# Designing a Minibinder Against a Putative Pre-16S rRNA Nuclease

The target is a bacterial putative pre-16S rRNA nuclease.

Target sequence: MGRILGVDPGRRRVGLALSDEAEGRMALPFATVDRGRDDAKAAEKVRVALAGQPVQTAVVGLPLRLDGSEGEAARRARRFGEALRAALGVDIVYWDERLTTVSAERGLRAMGVRGQAQRRVVDQAAAALILQGWLDAERFRRERESEADGGPLEGGAGWPGRSEARASEASDGPGAGGPDGDGREGEGP

Starting binder sequence: DDEDEDKLIEMAVLAIILAIQLKRGRKSRTTRKYMKKLEKLAKKHPKLAKKVKKFVKEFLEKEEKAQ

Here is the predicted structure of the unmutated complex.
């Protein structure tokens, strides 16, 4: 029903992204807010920036160490996510962002994007990449559930290598089973 | 002016997202949607589009070298 919010809870600033209003499959840059020293006040700034837009879920980046363990950065991200839960009243999803580094400073400067504008670009790009990763994974999960409706498995029974193009090709089957289950061999060709 | 800066920021963010998706080999419907959105903005802002296209090309070249 509502949109999905992507959140990069940086040390000094919070980058924000929103799922698109059409199919909700594309993360779009939204805003950057100052984090300051008080996560409840920063989360309130996020609520104000949303300006009454309906949000059902916030996907908060979780900066794990490369070995998958949580350090201080991950704990800081969880504190901000819980502040968001309190301020927005929405579900919070913590999403692994170990490889969501945006390093573009030289190119941005060459374009004339510098100072605060550069920071806004990097923050919002990071938030959008976090959100897009979750949106892609959620879409694959839904496709696996749809394919599994004709079989015994649920949850983690997905196909390796499922592509988004295959999902769209499977949209029109009359029914052998499942929502697209005509004689078109399900998710196939 | 400030509106031009905001549009440049929006285009730069979209360009970064597109470039990373392409680097990861994601030639998906979603990647094509980012490309189409960026192209629409580029038509509306041709001077900004020149800057952004140069940025994307250089960004992708650096990402290849860093692999």
């Amino acid at each position: 029903m509502g949109r999905i919010l992507g959140v990069d809870p940086g040390r000094r600033r919070v980058g924000l992204a929103l799922s698109d209003e059409a199919e909700g499959r594309m993360a779009l840059p939204f805003a950057t807010v100052d984090r300051g020293r008080d996560d409840a006040k920063a989360a309130e700034k996020v609520r104000v920036a949303l300006a009454g837009q309906p949000v059902q879920t916030a996907v908060v980046g979780l900066p794990l160490r490369l070995d998958g363990s949580e350090g201080e950065a991950a704990r800081r991200a969880r504190r901000f996510g819980e502040a968001l839960r309190a301020a927005l009243g929405v579900d919070i999803v913590y999403w692994d962002e170990r490889l969501t580094t945006v390093s573009a400073e030289r190119g941005l400067r060459a374009m004339g994007v510098r100072g605060q504008a550069q920071r806004r670009v990097v923050d919002q790009a990071a938030a959008a990449l976090i959100l897009q990763g979750w949106l892609d994974a959620e879409r694959f999960r839904r496709e696996r559930e749809s394919e599994a409706d004709g079989g015994p498995l649920e949850g983690g029974a997905g196909w390796p290598g499922r592509s988004e193009a295959r999902a769209s090709e499977a949209s029109d089957g009359p029914g052998a089973g499942g929502p697209d289950g005509d004689g078109r061999e399900g998710e196939g060709p | 002016d400030d509106e031009d800066e905001d549009k440049l920021i929006e285009m730069a963010v979209l360009a970064i997202i597109l470039a990373i998706q392409l680097k990861r080999g994601r030639k998906s419907r979603t990647t094509r949607k980012y490309m189409k959105k960026l192209e629409k903005l580029a038509k509306k802002h041709p001077k900004l589009a020149k800057k952004v296209k140069k940025f994307v090309k250089e960004f992708l070249e650096k990402e290849e070298k860093a692999q």

Every structure and every change in binding described here comes from a computer model's predictions; none was measured in the lab.

## 1. Glutamate 5 to aspartate, isoleucine 9 to threonine

Both edits fall on the binder's first helix. Glu5 packs against the target's Ala117, and Ile9 lies against the target's Arg120 and Val121. Mutant 1 shortens the acid at 5 and puts a small, polar side chain at 9.

The pair is predicted to diminish binding greatly, so the starting design remains the working design. The model settles on no dependable arrangement, leaving no new contacts to read. One plausible factor is that threonine offers less nonpolar surface to Val121, though the edits are not separated.

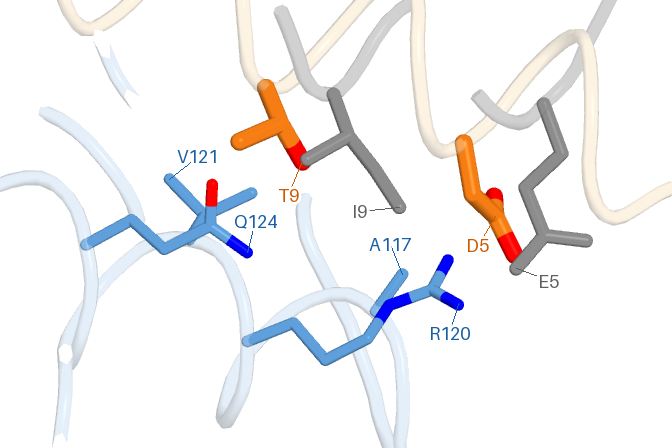
Edits isoleucine 9 to threonine and glutamate 5 to aspartate, near the target's Ala117, Arg120, Val121 and Gln124; old side chains are gray, new ones orange and target residues blue. In every panel, a dashed line is a polar contact in that particular model; some don't hold up in repeat predictions, and the text doesn't count them.

## 2. Glutamate 5 to valine, valine 52 to leucine

Mutant 2 returns to Glu5, the neighbor of the target's Ala117, and replaces its charge with a nonpolar side chain. The second edit enlarges Val52 on helix 3, which has no lasting contact with the target.

The predicted effect is strongly negative, and the working design is unchanged. Again the pose is too uncertain to show what the new residues do. Losing a negative charge in a stretch of helix close to the target's Arg120 may contribute.

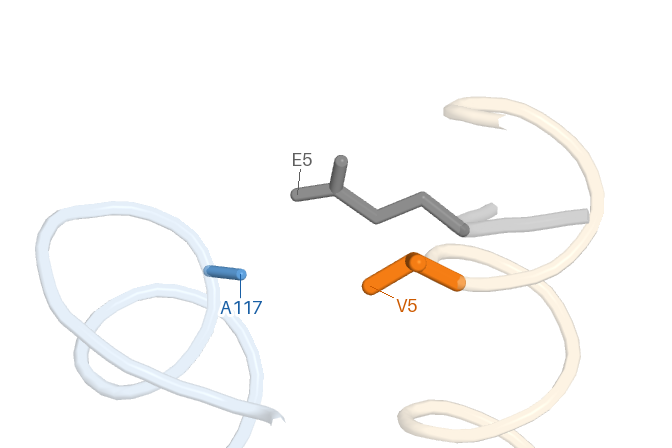
Edit glutamate 5 to valine beside the target's Ala117, with the mutant laid onto the earlier design's pose.

## 3. Glutamine 21 to leucine, tyrosine 34 to asparagine

Gln21, on helix 1, makes only light contact with the target's Gln132 and Asp136. Tyr34, on helix 2, does more: it packs on the target's Met26 and Gln132, and hydrogen-bonds to Gln132 and to the backbone of Ala27. Mutant 3 makes position 21 nonpolar and swaps the aromatic ring at 34 for a small amide.

Binding is predicted to diminish by a large margin, and neither edit is kept. No reliable pose emerges. Asparagine has no ring to cover Met26, which is a likely part of the problem.

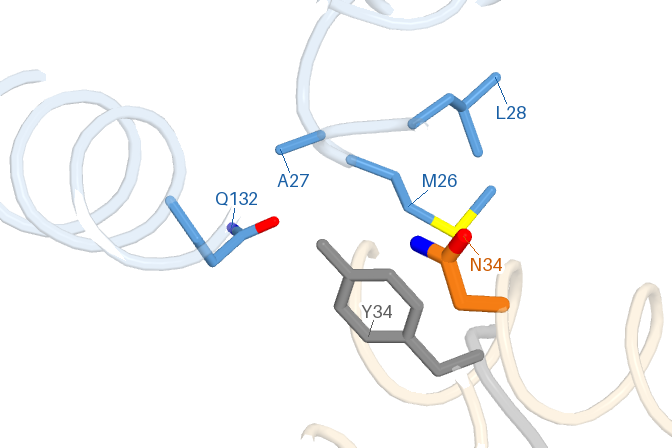
Edit tyrosine 34 to asparagine near the target's Met26, Ala27, Leu28 and Gln132, with the mutant laid onto the earlier design's pose.

## 4. Lysine 51 to proline, lysine 62 to glutamine

Lys51 sits on helix 3 and Lys62 in the loop after it. Neither holds a steady contact with the target. Mutant 4 removes both positive charges.

This mutant is predicted to boost binding, and both edits enter the working design. Pro51 now packs on the target's Met111, while Gln62 just reaches Ser103. The salt bridge between the binder's Asp6 and the target's Arg120 disappears from the model. Nonpolar proline probably suits Met111 better than a charged lysine does, but the gain belongs to the pair.

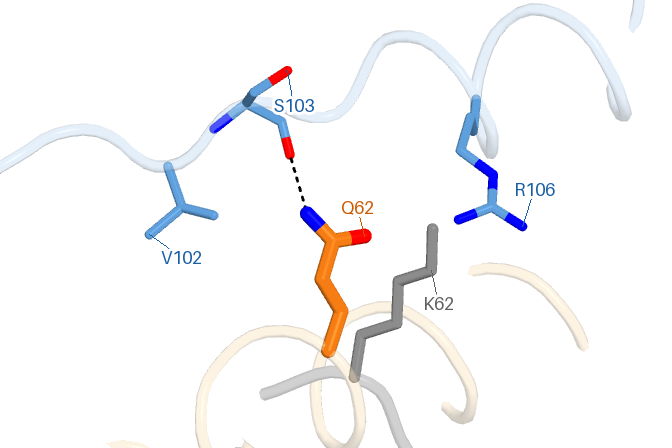
Edit lysine 62 to glutamine near the target's Val102, Ser103 and Arg106.

## 5. Isoleucine 9 to tryptophan, alanine 12 to valine

In the working design, Ile9 packs on the target's Ala117 and Val121, and Ala12, one helical turn along, also meets Val121. Mutant 5 enlarges both side chains.

The predicted effect is negative, and large. The working design stands, and the mutant's pose cannot be trusted enough to list contacts. Crowding is a reasonable suspicion, since both edits add bulk against the same part of the target.

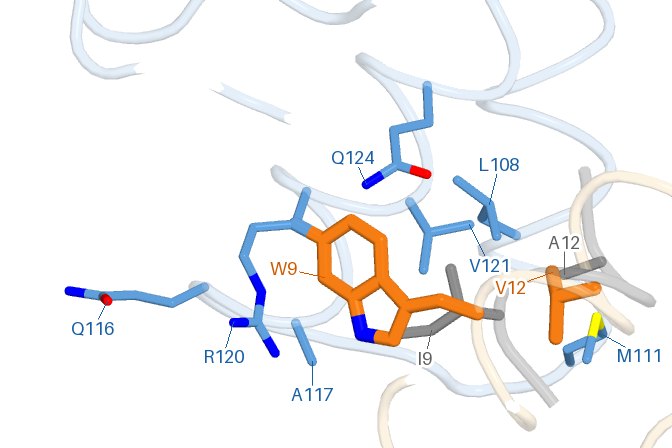
Edits isoleucine 9 to tryptophan and alanine 12 to valine, near target residues including Ala117, Arg120 and Val121.

## 6. Alanine 12 to phenylalanine, phenylalanine 59 to tryptophan

Mutant 6 places a large ring at position 12, where Ala12 touches the target's Val121. It also widens the ring at position 59 on helix 3, where Phe59 packs on the target's Ala104.

Binding is predicted to diminish, plainly but less drastically than in mutant 5, and the edits are dropped. Phe12 gathers contacts with the target's Ala104, Leu108, Met111 and Val121. Trp59, however, leaves Ala104 and only grazes Val102. The binder shifts, and Val13 loses its packing on Val121 and Gln124. The bulk at 12 and 59 may force that shift, so added contacts in one spot need not mean a better predicted interface.

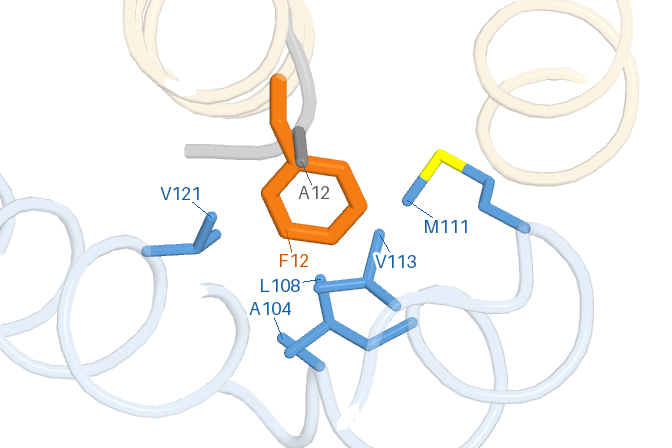
Edit alanine 12 to phenylalanine, near the target's Ala104, Leu108, Met111, Val113 and Val121.

## 7. Glutamate 58 to aspartate, phenylalanine 59 to leucine

Glu58 has no steady contact with the target, and its neighbor Phe59 packs on Ala104. Mutant 7 shortens the acid and trades the ring for a smaller nonpolar side chain.

The predicted effect is positive, and both edits join the working design. Leu59 still packs on Ala104, Asp58 still touches nothing steadily, and the pose moves somewhat. These contacts do not explain the gain.

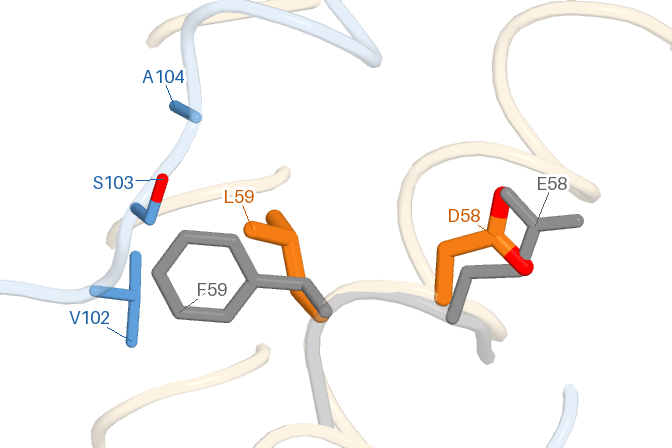
Edits phenylalanine 59 to leucine and glutamate 58 to aspartate, near the target's Val102, Ser103 and Ala104, with the old binder laid onto the new pose.

## 8. Alanine 12 to phenylalanine, leucine 14 to methionine, threonine 31 to aspartate

Phenylalanine returns at position 12, beside the target's Val121. Leu14, on the same helix, lightly touches the target's Leu28 and Pro29, and Thr31 on helix 2 has no steady contact.

Mutant 8 is predicted to diminish binding greatly, so the working design does not change. Its pose is unreliable. Bulk at 12 could again play a part, but three edits arrive together and none can be blamed alone.

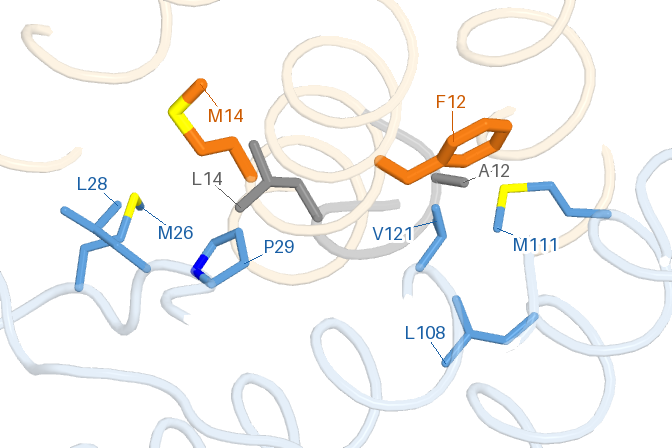
Edits alanine 12 to phenylalanine and leucine 14 to methionine, near target residues including Leu28, Pro29, Met111 and Val121.

## 9. Isoleucine 9 to alanine, phenylalanine 55 to leucine

Ile9 now packs on the target's Ala117, Arg120 and Val121. Phe55, on helix 3, covers Ala104, Gly107, Leu108 and Met111. Mutant 9 trims both side chains.

A large predicted loss follows, and neither edit is carried forward. Ala9 keeps only Val121, and Leu55 keeps Gly107 and Met111. Ile16 gains contact with Ala104 as the pose shifts. The likely cause is lost nonpolar cover, though the pair leaves open which position matters more.

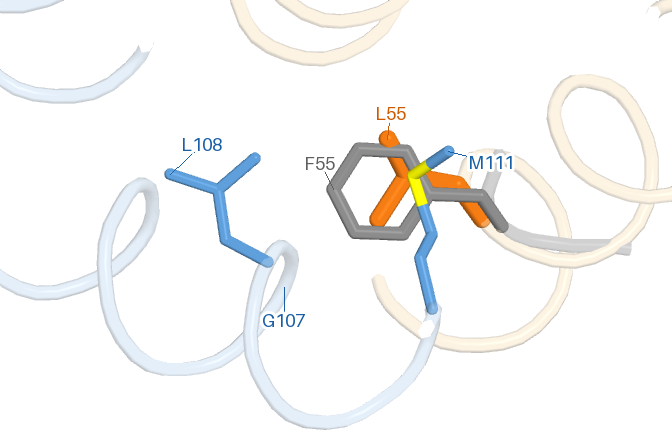
Edit phenylalanine 55 to leucine, near the target's Gly107, Leu108 and Met111, with the old binder laid onto the new pose.

## 10. Lysine 27 to tyrosine, phenylalanine 55 to glutamine

Lys27 lies in the loop between helices 1 and 2, without a steady target contact. Phe55 has the same four target neighbors as before. Mutant 10 adds a ring at 27 and a polar amide at 55.

Binding is predicted to diminish greatly, and the working design stays put. Tyr27 finds no steady partner. Gln55 packs on Met111 and hydrogen-bonds to the backbone of the target's Ala110, but Leu59 loses Ala104 and Gln62 loses its hydrogen bond to the backbone of Ser103. A polar side chain is probably a poor match for this largely nonpolar patch.

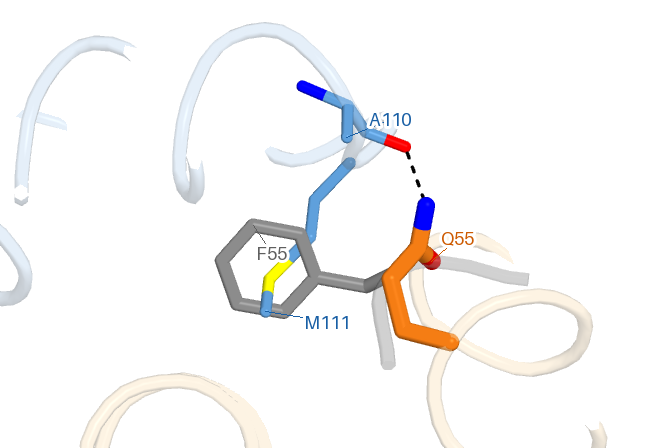
Edit phenylalanine 55 to glutamine, near the target's Ala110 and Met111, with the old binder laid onto the new pose.

## 11. Glutamine 21 to arginine, lysine 33 to arginine, phenylalanine 55 to leucine

Gln21 lightly touches the target's Gln132 and Asp136. Lys33, on helix 2, forms a salt bridge with the target's Glu23 and packs on Met26. Phe55 receives the same leucine as in mutant 9, this time with different partners.

The mutant is predicted to boost binding, and all three edits enter the working design. Arg21 forms a salt bridge with Asp136. Arg33 keeps its bridge to Glu23, despite sitting near the target's like-charged Arg25. Leu55 retains only Gly107, while Ala12 and Val52 gain Met111. The new charge pairing at 21 is a likely contributor, but the edits are not isolated.

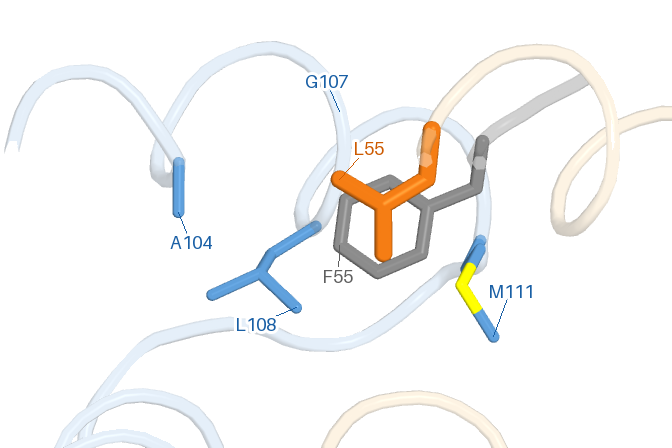
Edit phenylalanine 55 to leucine, near the target's Ala104, Gly107, Leu108 and Met111.

## 12. Leucine 14 to asparagine, lysine 27 to serine, glutamine 62 to arginine

Leu14 lightly touches the target's Leu28 and Pro29, and Lys27 has no steady contact. Gln62 packs on Ser103 and hydrogen-bonds to its backbone. Mutant 12 makes 14 polar, shortens 27 and restores a positive charge at 62.

The predicted effect is strongly negative, and the working design is retained. Asn14 grazes only Pro29. Arg62 keeps the hydrogen bond but not the packing, and elsewhere Ile17 loses Leu129 and Lys37 loses Leu28. Polar asparagine may suit its nonpolar neighbors poorly, but its share of the loss is unknown.

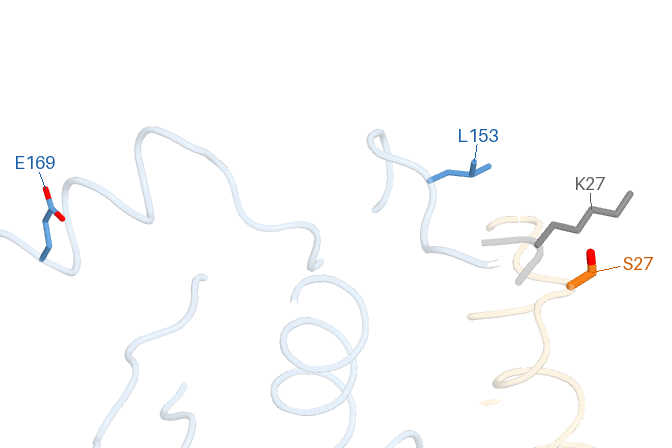
Edit lysine 27 to serine, near the target's Leu153 and Glu169.

## 13. Tyrosine 34 to phenylalanine, lysine 53 to glutamine, leucine 59 to isoleucine

Tyr34 still packs on the target's Met26 and Gln132, with hydrogen bonds to Gln132 and the backbone of Ala27. Lys53 has no steady contact, and Leu59 packs on Ala104. Mutant 13 removes the hydroxyl at 34 and the charge at 53, and changes the branching at 59.

Predicted binding is essentially unchanged, so the working design is kept. Phe34 loses both hydrogen bonds but holds its packing. Ile59 leaves Ala104 for slight contact with Val102 and Ser103. Keeping the aromatic ring at 34 may account for some of this tolerance.

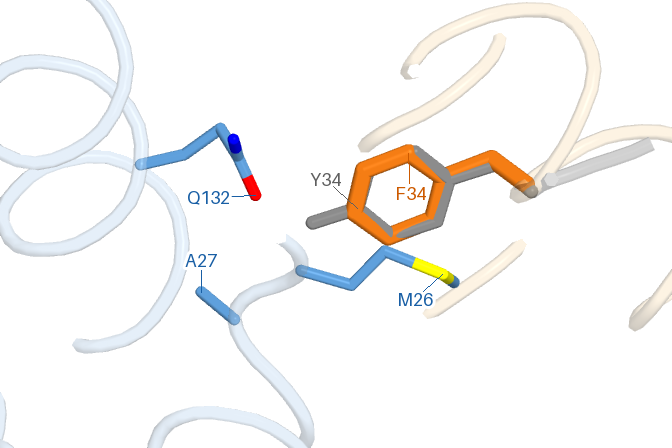
Edit tyrosine 34 to phenylalanine, near the target's Met26, Ala27 and Gln132.

## 14. Leucine 14 to tryptophan, arginine 21 to lysine, arginine 26 to histidine

Leu14 lightly touches the target's Leu28 and Pro29, and Arg21 bridges to Asp136. Arg26, in the loop after helix 1, hydrogen-bonds to the backbone of the target's Asp172 and Gly173. Mutant 14 changes all three.

It is predicted to diminish binding by a wide margin, and the working design remains. Trp14 packs on Pro29 and Lys21 preserves the salt bridge, but His26 has no steady contact. Glu5 also loses Ala117, and Ile9 loses Arg120. The missing hydrogen bonds at 26 are one likely cause among three edits.

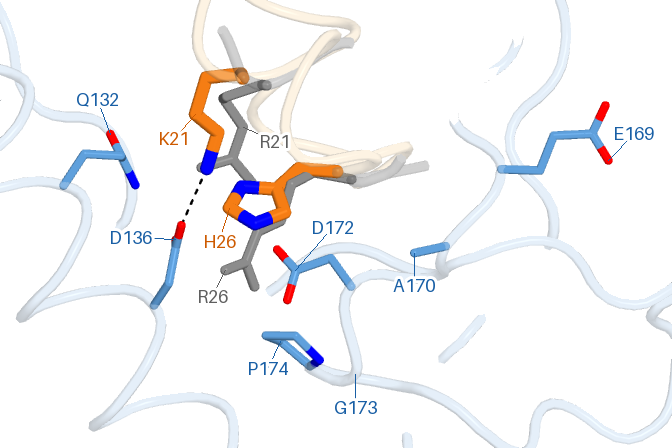
Edits arginine 26 to histidine and arginine 21 to lysine, near target residues including Asp136, Asp172 and Gly173.

## 15. Leucine 8 to valine, alanine 12 to leucine, lysine 37 to tyrosine

Leu8 grazes the target's Met111, Gly112 and Val113. Ala12 packs on Met111 and Val121, and Lys37, on helix 2, packs on Leu28. Mutant 15 shrinks the first side chain and enlarges the second, then replaces the lysine with an aromatic residue.

The model sees practically no change in binding, and the edits are not adopted. Val8 loses steady contact, while Leu12 reaches Leu108, Met111, Val113 and Val121. Tyr37 covers Met26 as well as Leu28, but Glu5 loses Ala117 and Val52 loses Met111. Gains and losses may roughly cancel.

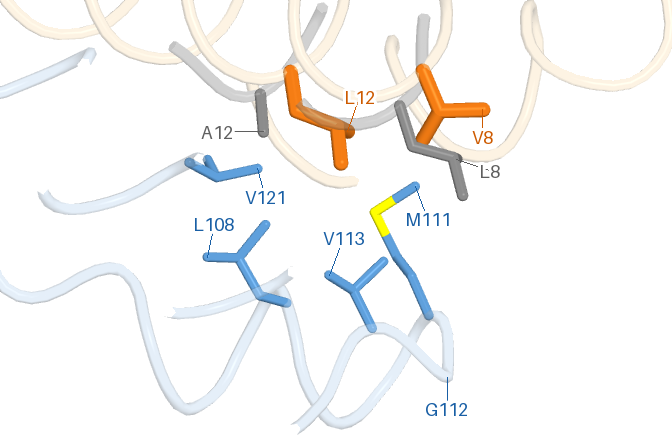
Edits alanine 12 to leucine and leucine 8 to valine, near target residues including Leu108, Met111, Val113 and Val121.

## The final design

The overall best is mutant 11, predicted to bind far better than the starting design. It carries proline 51, glutamine 62, aspartate 58, leucine 59, arginine 21, arginine 33 and leucine 55.

Final binder sequence: DDEDEDKLIEMAVLAIILAIRLKRGRKSRTTRRYMKKLEKLAKKHPKLAKPVKKLVKDLLEQEEKAQ

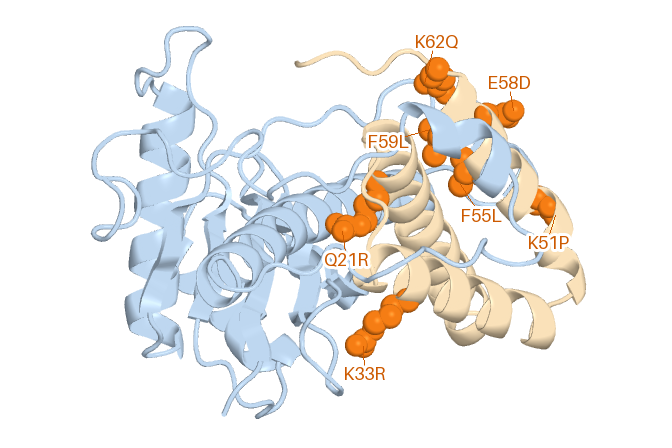
The whole final complex, with the target pale blue, the binder pale orange and the side chains that differ from the start shown as orange spheres.

## What this target wants from a binder

The predictions favor a nonpolar core on helix 1. Isoleucine at 9 suits the target's Val121 and the nonpolar part of Arg120; threonine, tryptophan and alanine there all accompany large losses, always with another edit. At 12, alanine works and leucine appears tolerable, while mutants with valine or phenylalanine fare worse. Leucine is the safer choice at 14, although its replacements were never tested alone.

Charge should complement the target. Acids at 5 and 6 face Arg120, arginine at 21 pairs with Asp136, and arginine or lysine at 33 pairs with Glu23. Arginine at 26 is worth keeping for its hydrogen bonds to the backbone of Asp172 and Gly173.

On helix 2, position 34 favors an aromatic ring over Met26: phenylalanine is tolerated, whereas asparagine comes with a large loss. On helix 3, modest nonpolar side chains suit 51, 55 and 59, near Met111, Gly107 and Ala104. Leucine at 55 appears in both a losing and a winning mutant, so its partners matter. Glutamine is the better-supported choice at 62, beside Ser103.

What the predictions advise against is polarity in the nonpolar patches, excess bulk at 9 and 12, and lost charge pairing. Because most edits came in groups, these are working guides, not settled rules.